Biochemist: A tryptophan on a helix of the target is the landmark of this site. The target is a bacterial protein containing an Immunity protein 45 domain, and the binder is a 70-residue minibinder.

The target sequence: MAKKFKEFNEDLERGLILRCKGQQPYEEYVDFMIVEQQEEQRKYGLMVISGYKAGLMYVSFPKEAISLKGFDLSYEWVKLNWSNWGYVDCALDDVYIIERLAPKSFDDF

The starting binder: MTEEEREELENLAFAAKQILFFELGEDVVPDVSELSDEDFKELVAEYSDEFSPAVRELFQEVIDEMDAAQ

Folding the sequences together gives this model.
């Protein structure tokens, strides 16, 4: 079930999806996956996973975006920095979080 | 400026270049890591009409910070 970003209040695990509503009247939404990279200075970023641009990196976040625990993307950092670092065509109020696909047993195929 | 401030600007500039690549594609921006700040400014100016107002404002804010750092 999708939950509003502003109601999530937890640091964001790799693989979570941010669903961003597009600007009316032309866009319904764009989905981004939170991805992890091996580069310490840009450990977390957003990859587009919907539409014809799926598979492209949109942006890489700076190391300050790493939560104080040293892992996961900081919820507070994203909340404060979305206007400059997020999908700028979508206000934070219109961002929703969708749980990443959970691993399933082989019997589910 | 301080080392911290310089690093912050470099990270912000890189993110803006990634977004420029996302907007314009590899035919215009073949390699984000090799795009100079001057090339970035020139491309933003040349393609200004193709950006949304929000994207245009973001690019201008980054350009203003690049100029202030000179």
């Amino acid at each position: 079930m999708a939950k509003k970003f502003k109601e999530f209040n937890e640091d964001l695990e790799r693989g979570l999806i941010l669903r961003c509503k597009g600007q009316q009247p032309y866009e319904e939404y764009v989905d981004f996956m939170i991805v992890e990279q091996q580069e310490e200075q840009r450990k977390y970023g957003l990859m587009v996973i919907s539409g014809y641009k799926a598979g492209l990196m949109y942006v890489s976040f700076p190391k300050e975006a790493i939560s104080l625990k040293g892992f996961d993307l900081s919820y507070e950092w994203v909340k404060l920095n979305w206007s400059n670092w997020g999908y700028v065509d979508c206000a934070l109020d219109d961002v929703y979080i969708i749980e990443r696909l959970a691993p399933k047993s082989f019997d589910d195929f | 400026m301080t080392e911290e401030e310089r690093e912050e600007l470099e990270n912000l500039a890189f993110a803006a270049k990634q977004i420029l690549f996302f907007e314009l594609g590899e035919d215009v921006v073949p390699d984000v890591s090799e795009l100079s700040d001057e090339d970035f400014k020139e491309l933003v100016a040349e393609y200004s009409d193709e950006f949304s107002p929000a994207v245009r404002e973001l690019f201008q804010e980054v350009i203003d910070e690049m100029d202030a750092a000179q």

How do they meet?

Structural biologist: The binder's first helix lies across that tryptophan, Trp85, and the target strand running from Tyr58 to Ser60. Its third helix rests against a target loop carrying Val88 and Asp89. All the structures and binding effects we discuss are model predictions, not experimental findings.

Biochemist: Each candidate alters the working design, the best binder so far. What does p.Ile19Lys do to binding?

Structural biologist: Nothing notable; predicted binding holds steady. The binder's Ile19, in the first helix, packs against target Tyr58. Lysine keeps that contact, reaches target Val59 and Val88, and hydrogen-bonds to the backbone of Asn84 and Gly86. Meanwhile, binder Leu58 loses touch with target Asn84. The extra contacts bring no net gain, so isoleucine stays.

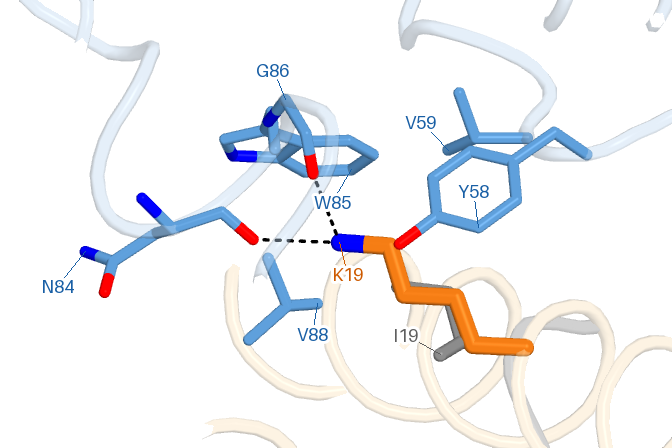
The p.Ile19Lys change near target Tyr58, Asn84 and Gly86, with the old side chain gray, the new one orange and target residues blue. Throughout, dashed lines are the polar contacts of just the one model drawn; the text goes by what most predictions agree on, which may be fewer bonds.

Biochemist: Verdict on p.Val55Thr?

Structural biologist: Beneficial, by prediction, and it enters the working design. Binder Val55, in the third helix, packs against target Val88. Threonine is similar in shape but more polar, and only grazes Val88 and Asp89, while binder Leu58 loses its contact with target Asn84. The contacts don't explain the gain.

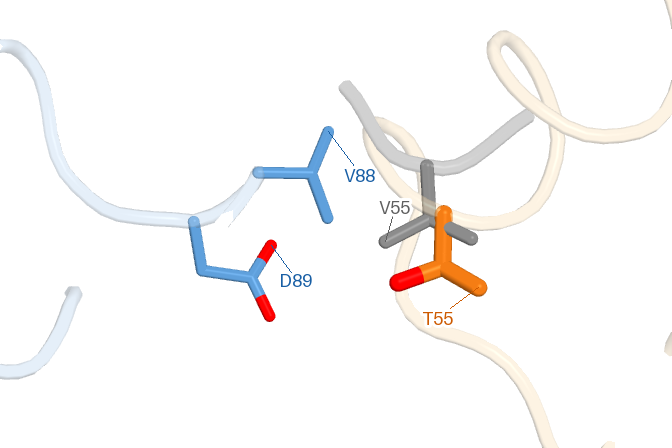
The p.Val55Thr change beside target Val88 and Asp89.

Biochemist: I'm curious whether p.Phe14Tyr with p.Glu23Asn holds the target more firmly than the working design does.

Structural biologist: No, just as firmly in the model, so neither is kept. Both sit in the binder's first helix. Either ring at 14 lies against target Arg42, and aromatic faces generally pair well with arginine. At 23, glutamate and asparagine alike only brush target Lys53.

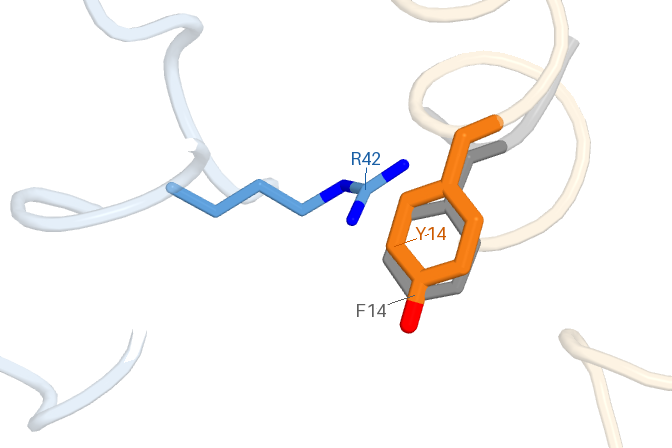
The p.Phe14Tyr change beside target Arg42.

Biochemist: How does p.Phe14Met with p.Phe22Leu fare against the target?

Structural biologist: It is predicted to fare far worse and is dropped. In the working design, binder Phe14 covers target Arg42, while binder Phe22 nestles among target Val48, Lys53, Leu56 and Tyr58 and makes a backbone hydrogen bond with Lys53. The candidate has no reliable placement on the target. Both replacements are hydrophobic, which suggests that ring shape or bulk matters, though I can't say at which position.

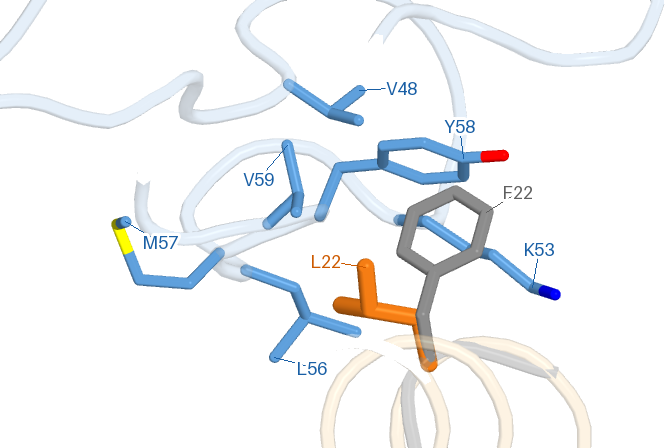
The p.Phe22Leu change, laid onto the earlier design's pose, among target Val48, Lys53, Leu56 and Tyr58.

Biochemist: What is the effect of p.Ile19Ala?

Structural biologist: It sharply weakens predicted binding, so isoleucine remains. Binder Ile19 leans on target Tyr58, and with alanine the model cannot settle on a bound arrangement. Isoleucine and lysine both reach that ring, whereas a lone methyl group probably falls short.

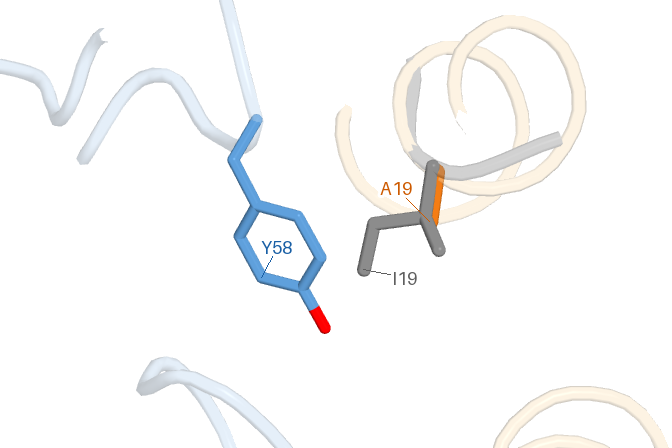
The p.Ile19Ala change beside target Tyr58.

Biochemist: Your verdict on p.Glu7Asp together with p.Phe14Tyr?

Structural biologist: Neutral in the prediction, and neither goes forward. Binder Glu7, early in the first helix, forms a salt bridge with target Lys63; the shorter aspartate finds no lasting partner. Binder Tyr14 again rests on target Arg42. The salt bridge appears dispensable.

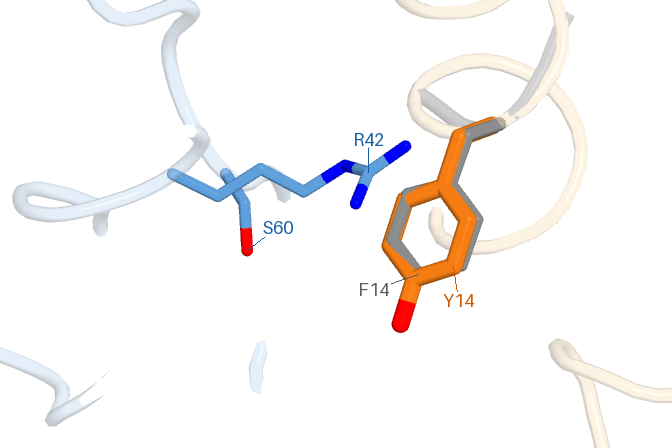
The p.Phe14Tyr change near target Arg42 and Ser60.

Biochemist: Does p.Gln18Glu with p.Glu61Lys leave the target bound more firmly?

Structural biologist: Yes, more firmly as modelled, and both join the working design. In the first helix, binder Glu18 does what glutamine does, packing against target Val59 and Ser60 and hydrogen-bonding to the serine's side chain and backbone. In the third helix, binder Glu61 has no steady partner, whereas Lys61 hydrogen-bonds to target Asn84. That new bond is a plausible cause, but this pair alone cannot assign credit.

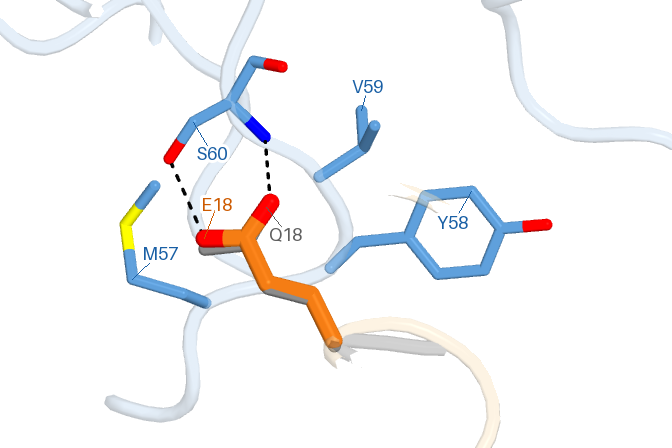
The p.Gln18Glu change along target Tyr58, Val59 and Ser60.

Biochemist: How does p.Glu23Val compare with the working design?

Structural biologist: It fares far worse in the prediction, so glutamate stays. Either residue at binder position 23 makes only glancing contact with target Lys53, so the contacts offer no explanation. Losing the charge seems insufficient, since the candidate with asparagine here holds steady.

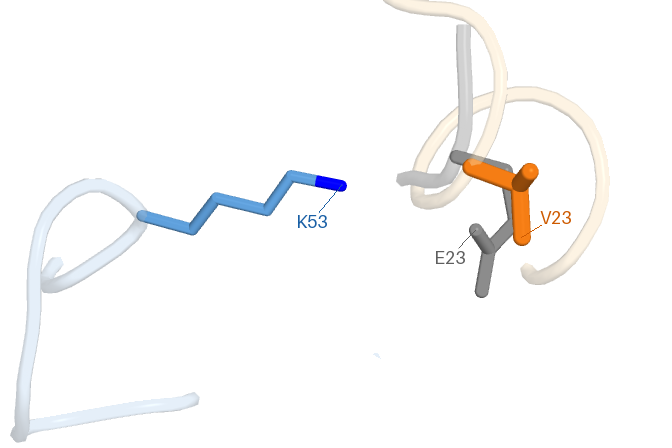
The p.Glu23Val change near target Lys53.

Biochemist: What do p.Phe14Tyr and p.Phe22Tyr together do to binding?

Structural biologist: Computed binding holds steady, and both phenylalanines stay. Binder Tyr14 keeps target Arg42. Binder Tyr22 loses target Leu56 but retains Val48, Lys53 and Tyr58, along with the backbone hydrogen bond. With both rings preserved, the added hydroxyls seem to be tolerated.

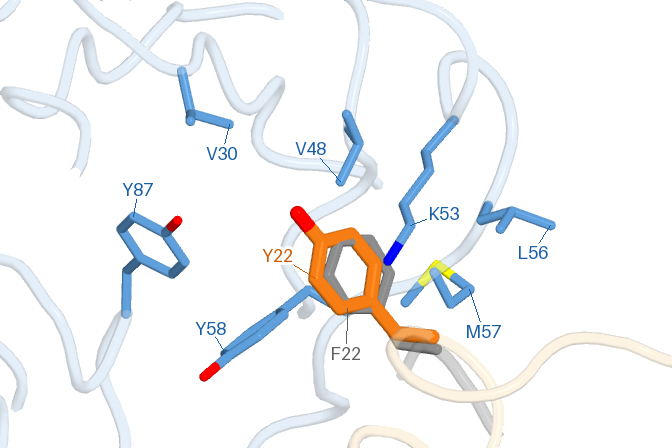
The p.Phe22Tyr change among target Val48, Lys53, Leu56 and Tyr58.

Biochemist: Verdict on p.Ala15Gly combined with p.Ile19Lys?

Structural biologist: Predicted to be beneficial, and both are carried forward. Binder Ala15 packs against target Trp85, while glycine only skims Trp85, Arg42 and Val59. One helical turn along, binder Lys19 keeps isoleucine's contact with target Tyr58, adds Val59, and hydrogen-bonds to the backbone of Asn84 and Gly86. Binder Leu12 also gains target Asn84.

Backbone carbonyls at a helix end are natural partners for lysine's positive tip. Yet lysine alone is neutral in the starting binder, so glycine may make room for a better fit, or the intervening changes may matter. Neither member of the pair can claim the gain.

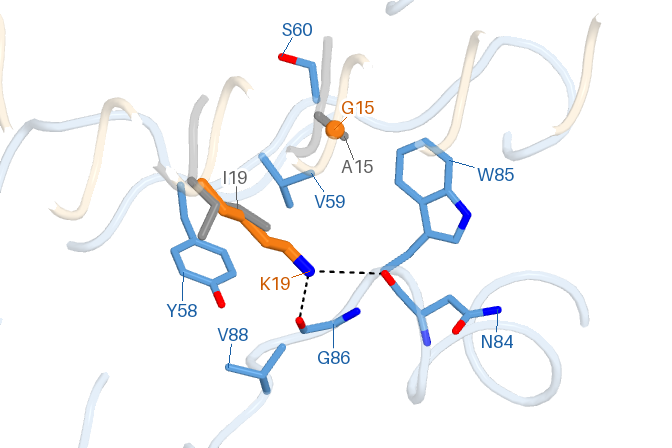
The p.Ile19Lys and p.Ala15Gly changes near target Tyr58, Asn84, Trp85 and Gly86.

Biochemist: I'd like to know whether p.Phe14Ile with p.Lys19Glu gives a firmer hold.

Structural biologist: No, a far weaker one is predicted, and both are discarded. No dependable complex emerges. The candidate removes the binder's ring from target Arg42 and puts a negative charge where binder Lys19 meets the target backbone at Asn84 and Gly86. A carboxylate cannot donate those hydrogen bonds, but either change could be responsible.

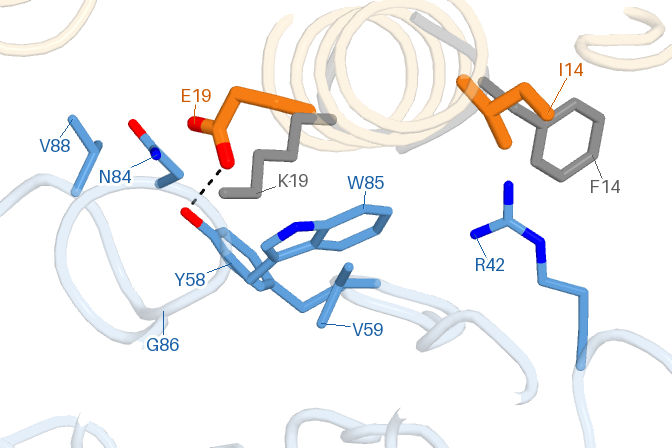
The p.Lys19Glu and p.Phe14Ile changes near target Arg42, Tyr58, Asn84 and Gly86.

Biochemist: Could you describe how p.Glu23Tyr fares?

Structural biologist: About equally, according to the model, so it isn't adopted. In the current working design, binder Glu23 has a backbone hydrogen bond with target Lys53; tyrosine instead packs on target Tyr58. Binder Lys19 swaps its backbone partner Asn84 for Trp85, binder Glu7 bridges to target Lys63, and binder Leu58 touches target Asn84. A large residue evidently fits at 23, so size alone doesn't account for the valine result.

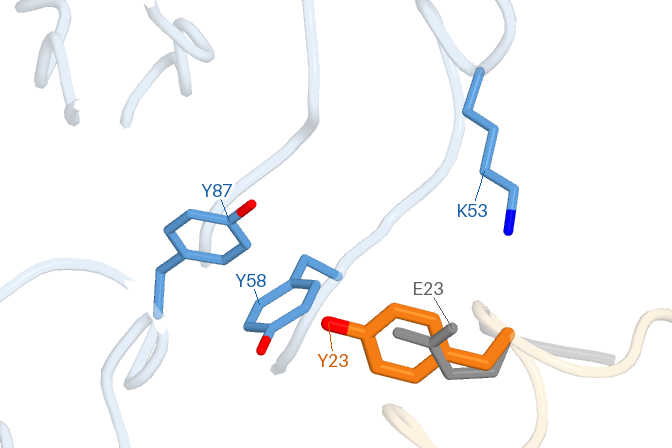
The p.Glu23Tyr change near target Lys53, Tyr58 and Tyr87.

Biochemist: What happens to binding with p.Phe14Tyr and p.Glu18Tyr?

Structural biologist: It weakens greatly in the prediction, and the working design stands. Binder Phe14 normally rests on target Arg42 and binder Glu18 hydrogen-bonds to target Ser60, but this candidate has no trustworthy bound position. Since Tyr14 is tolerated in other combinations, suspicion falls on Tyr18, whose rigid ring may be unable to fit against the strand and reproduce those bonds.

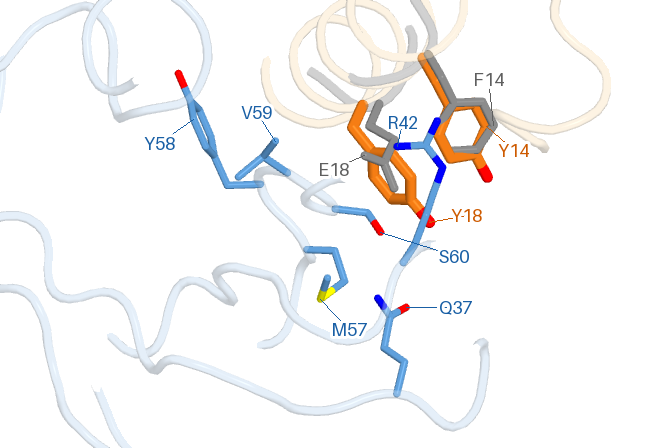
The p.Glu18Tyr and p.Phe14Tyr changes near target Arg42, Val59 and Ser60.

Biochemist: And the verdict on p.Glu18Gln?

Structural biologist: Neutral, as computed, so glutamate stays. Restoring the binder's original glutamine preserves the packing on target Val59 and Ser60 and the hydrogen bonds to Ser60, though binder Leu12 loses target Asn84. Shape and hydrogen bonding seem to count more than charge here. That also points to binder Lys61 as the likelier source of the earlier paired gain.

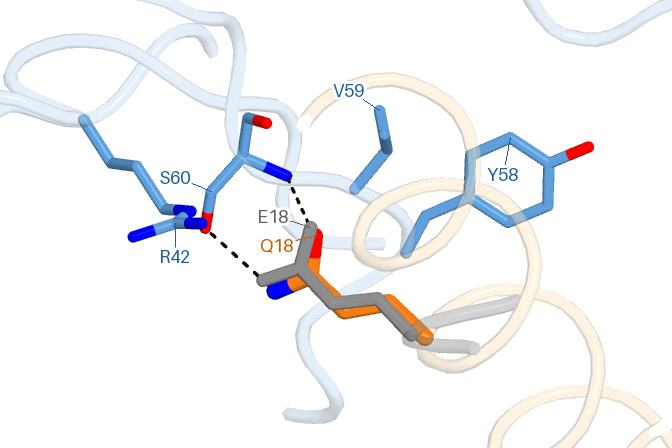
The p.Glu18Gln change beside target Val59 and Ser60.

Biochemist: Is the target bound more firmly with p.Phe22Tyr alone?

Structural biologist: No, just as firmly by prediction, and phenylalanine stays. Binder Tyr22 keeps the packing on target Val48, Lys53, Leu56 and Tyr58, plus the backbone bond to Lys53. Binder Glu7 gains a salt bridge with target Lys63, without evident benefit. This patch appears to accept either ring.

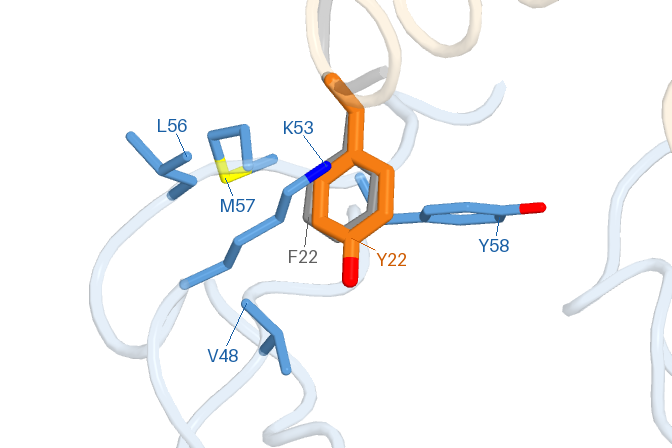
The p.Phe22Tyr change among target Val48, Lys53, Leu56 and Tyr58.

Biochemist: Briefly, how does p.Leu58Phe fare against the target?

Structural biologist: It is predicted to fare better and becomes the working design. Binder Leu58, in the third helix, packs only on target Val88. Phenylalanine spans both Val88 and Asn84, and binder Lys19 now touches Val88 too. The broader ring probably fills out the space between the binder's helices and this target loop.

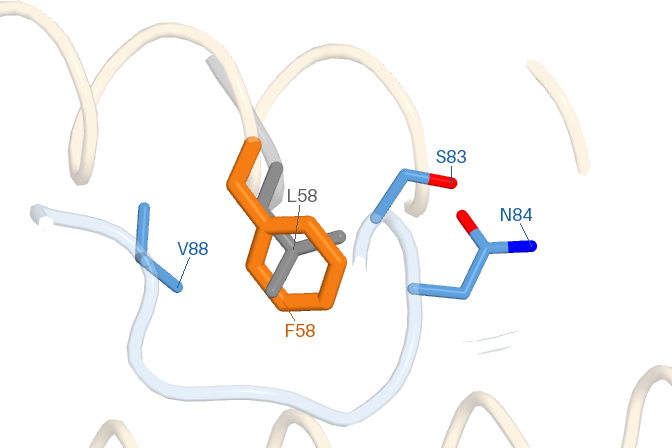
The p.Leu58Phe change beside target Ser83, Asn84 and Val88.

Biochemist: What does p.Glu57Lys do to binding?

Structural biologist: Nothing notable is predicted, so it is left out. Neither residue at this position in the binder's third helix keeps a steady contact with the target, which probably explains why reversing the charge matters so little.

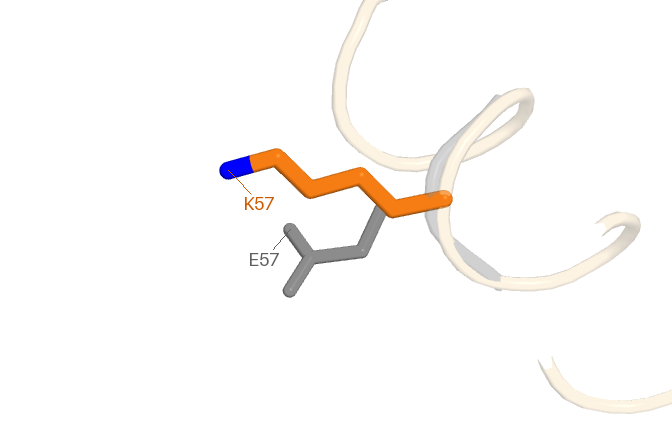
The p.Glu57Lys change, with no target residue close enough to be drawn.

Biochemist: Verdict on p.Ala54Asn?

Structural biologist: Neutral in the model, so alanine remains. Binder Ala54, at the start of the third helix, packs on target Val88, whereas asparagine lies against target Asp89 and hydrogen-bonds to it. Binder Thr55 picks up Val88 as binder Lys19 lets go of it. It looks like an even trade.

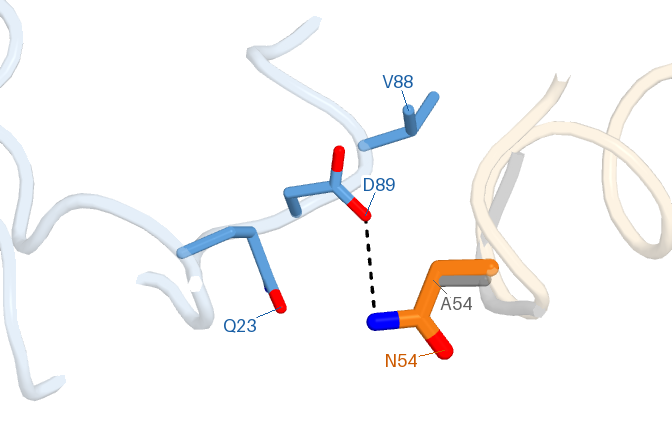
The p.Ala54Asn change near target Gln23, Val88 and Asp89.

Biochemist: Which design comes out best overall?

Structural biologist: The one carrying p.Ala15Gly, p.Gln18Glu, p.Ile19Lys, p.Val55Thr, p.Leu58Phe and p.Glu61Lys. It is predicted to bind far better than the starting binder, with a confidently modelled interface.

Its sequence: MTEEEREELENLAFGAKEKLFFELGEDVVPDVSELSDEDFKELVAEYSDEFSPATREFFQKVIDEMDAAQ

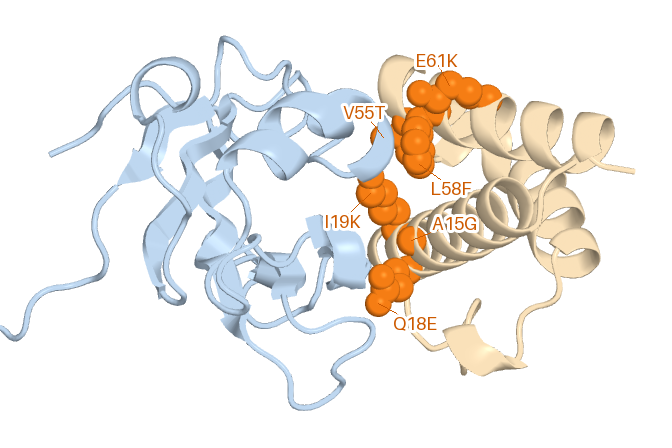
The whole final complex, with the target pale blue, the binder pale orange and the side chains that differ from the start as orange spheres.

Biochemist: So what does this target want from a binder?

Structural biologist: The predictions favor a first helix with an aromatic ring at 14 against target Arg42, and another at 22 among target Val48, Lys53, Leu56 and Tyr58. Phenylalanine or tyrosine serves at both. Binder position 18 suits glutamate or glutamine, hydrogen-bonded to target Ser60. Position 19 needs enough length to reach target Tyr58, and does best as lysine, paired with Gly15 and bonded to the target backbone at Asn84 and Gly86. Binder Asn11 and Leu12 cover target Trp85.

On the third helix, the predictions favor phenylalanine at 58 across target Asn84 and Val88, lysine at 61 reaching Asn84, and threonine at 55, for reasons that remain unclear. Just before that helix, binder Ser52 hydrogen-bonds to target Asp89. Binder positions 7, 54 and 57 seem indifferent to the changes tried.

The clearest things to avoid are alanine at 19 and valine at 23. The predictions also argue against tyrosine at 18, glutamate at 19, and giving up the rings at 14 and 22, though that evidence comes only from paired changes.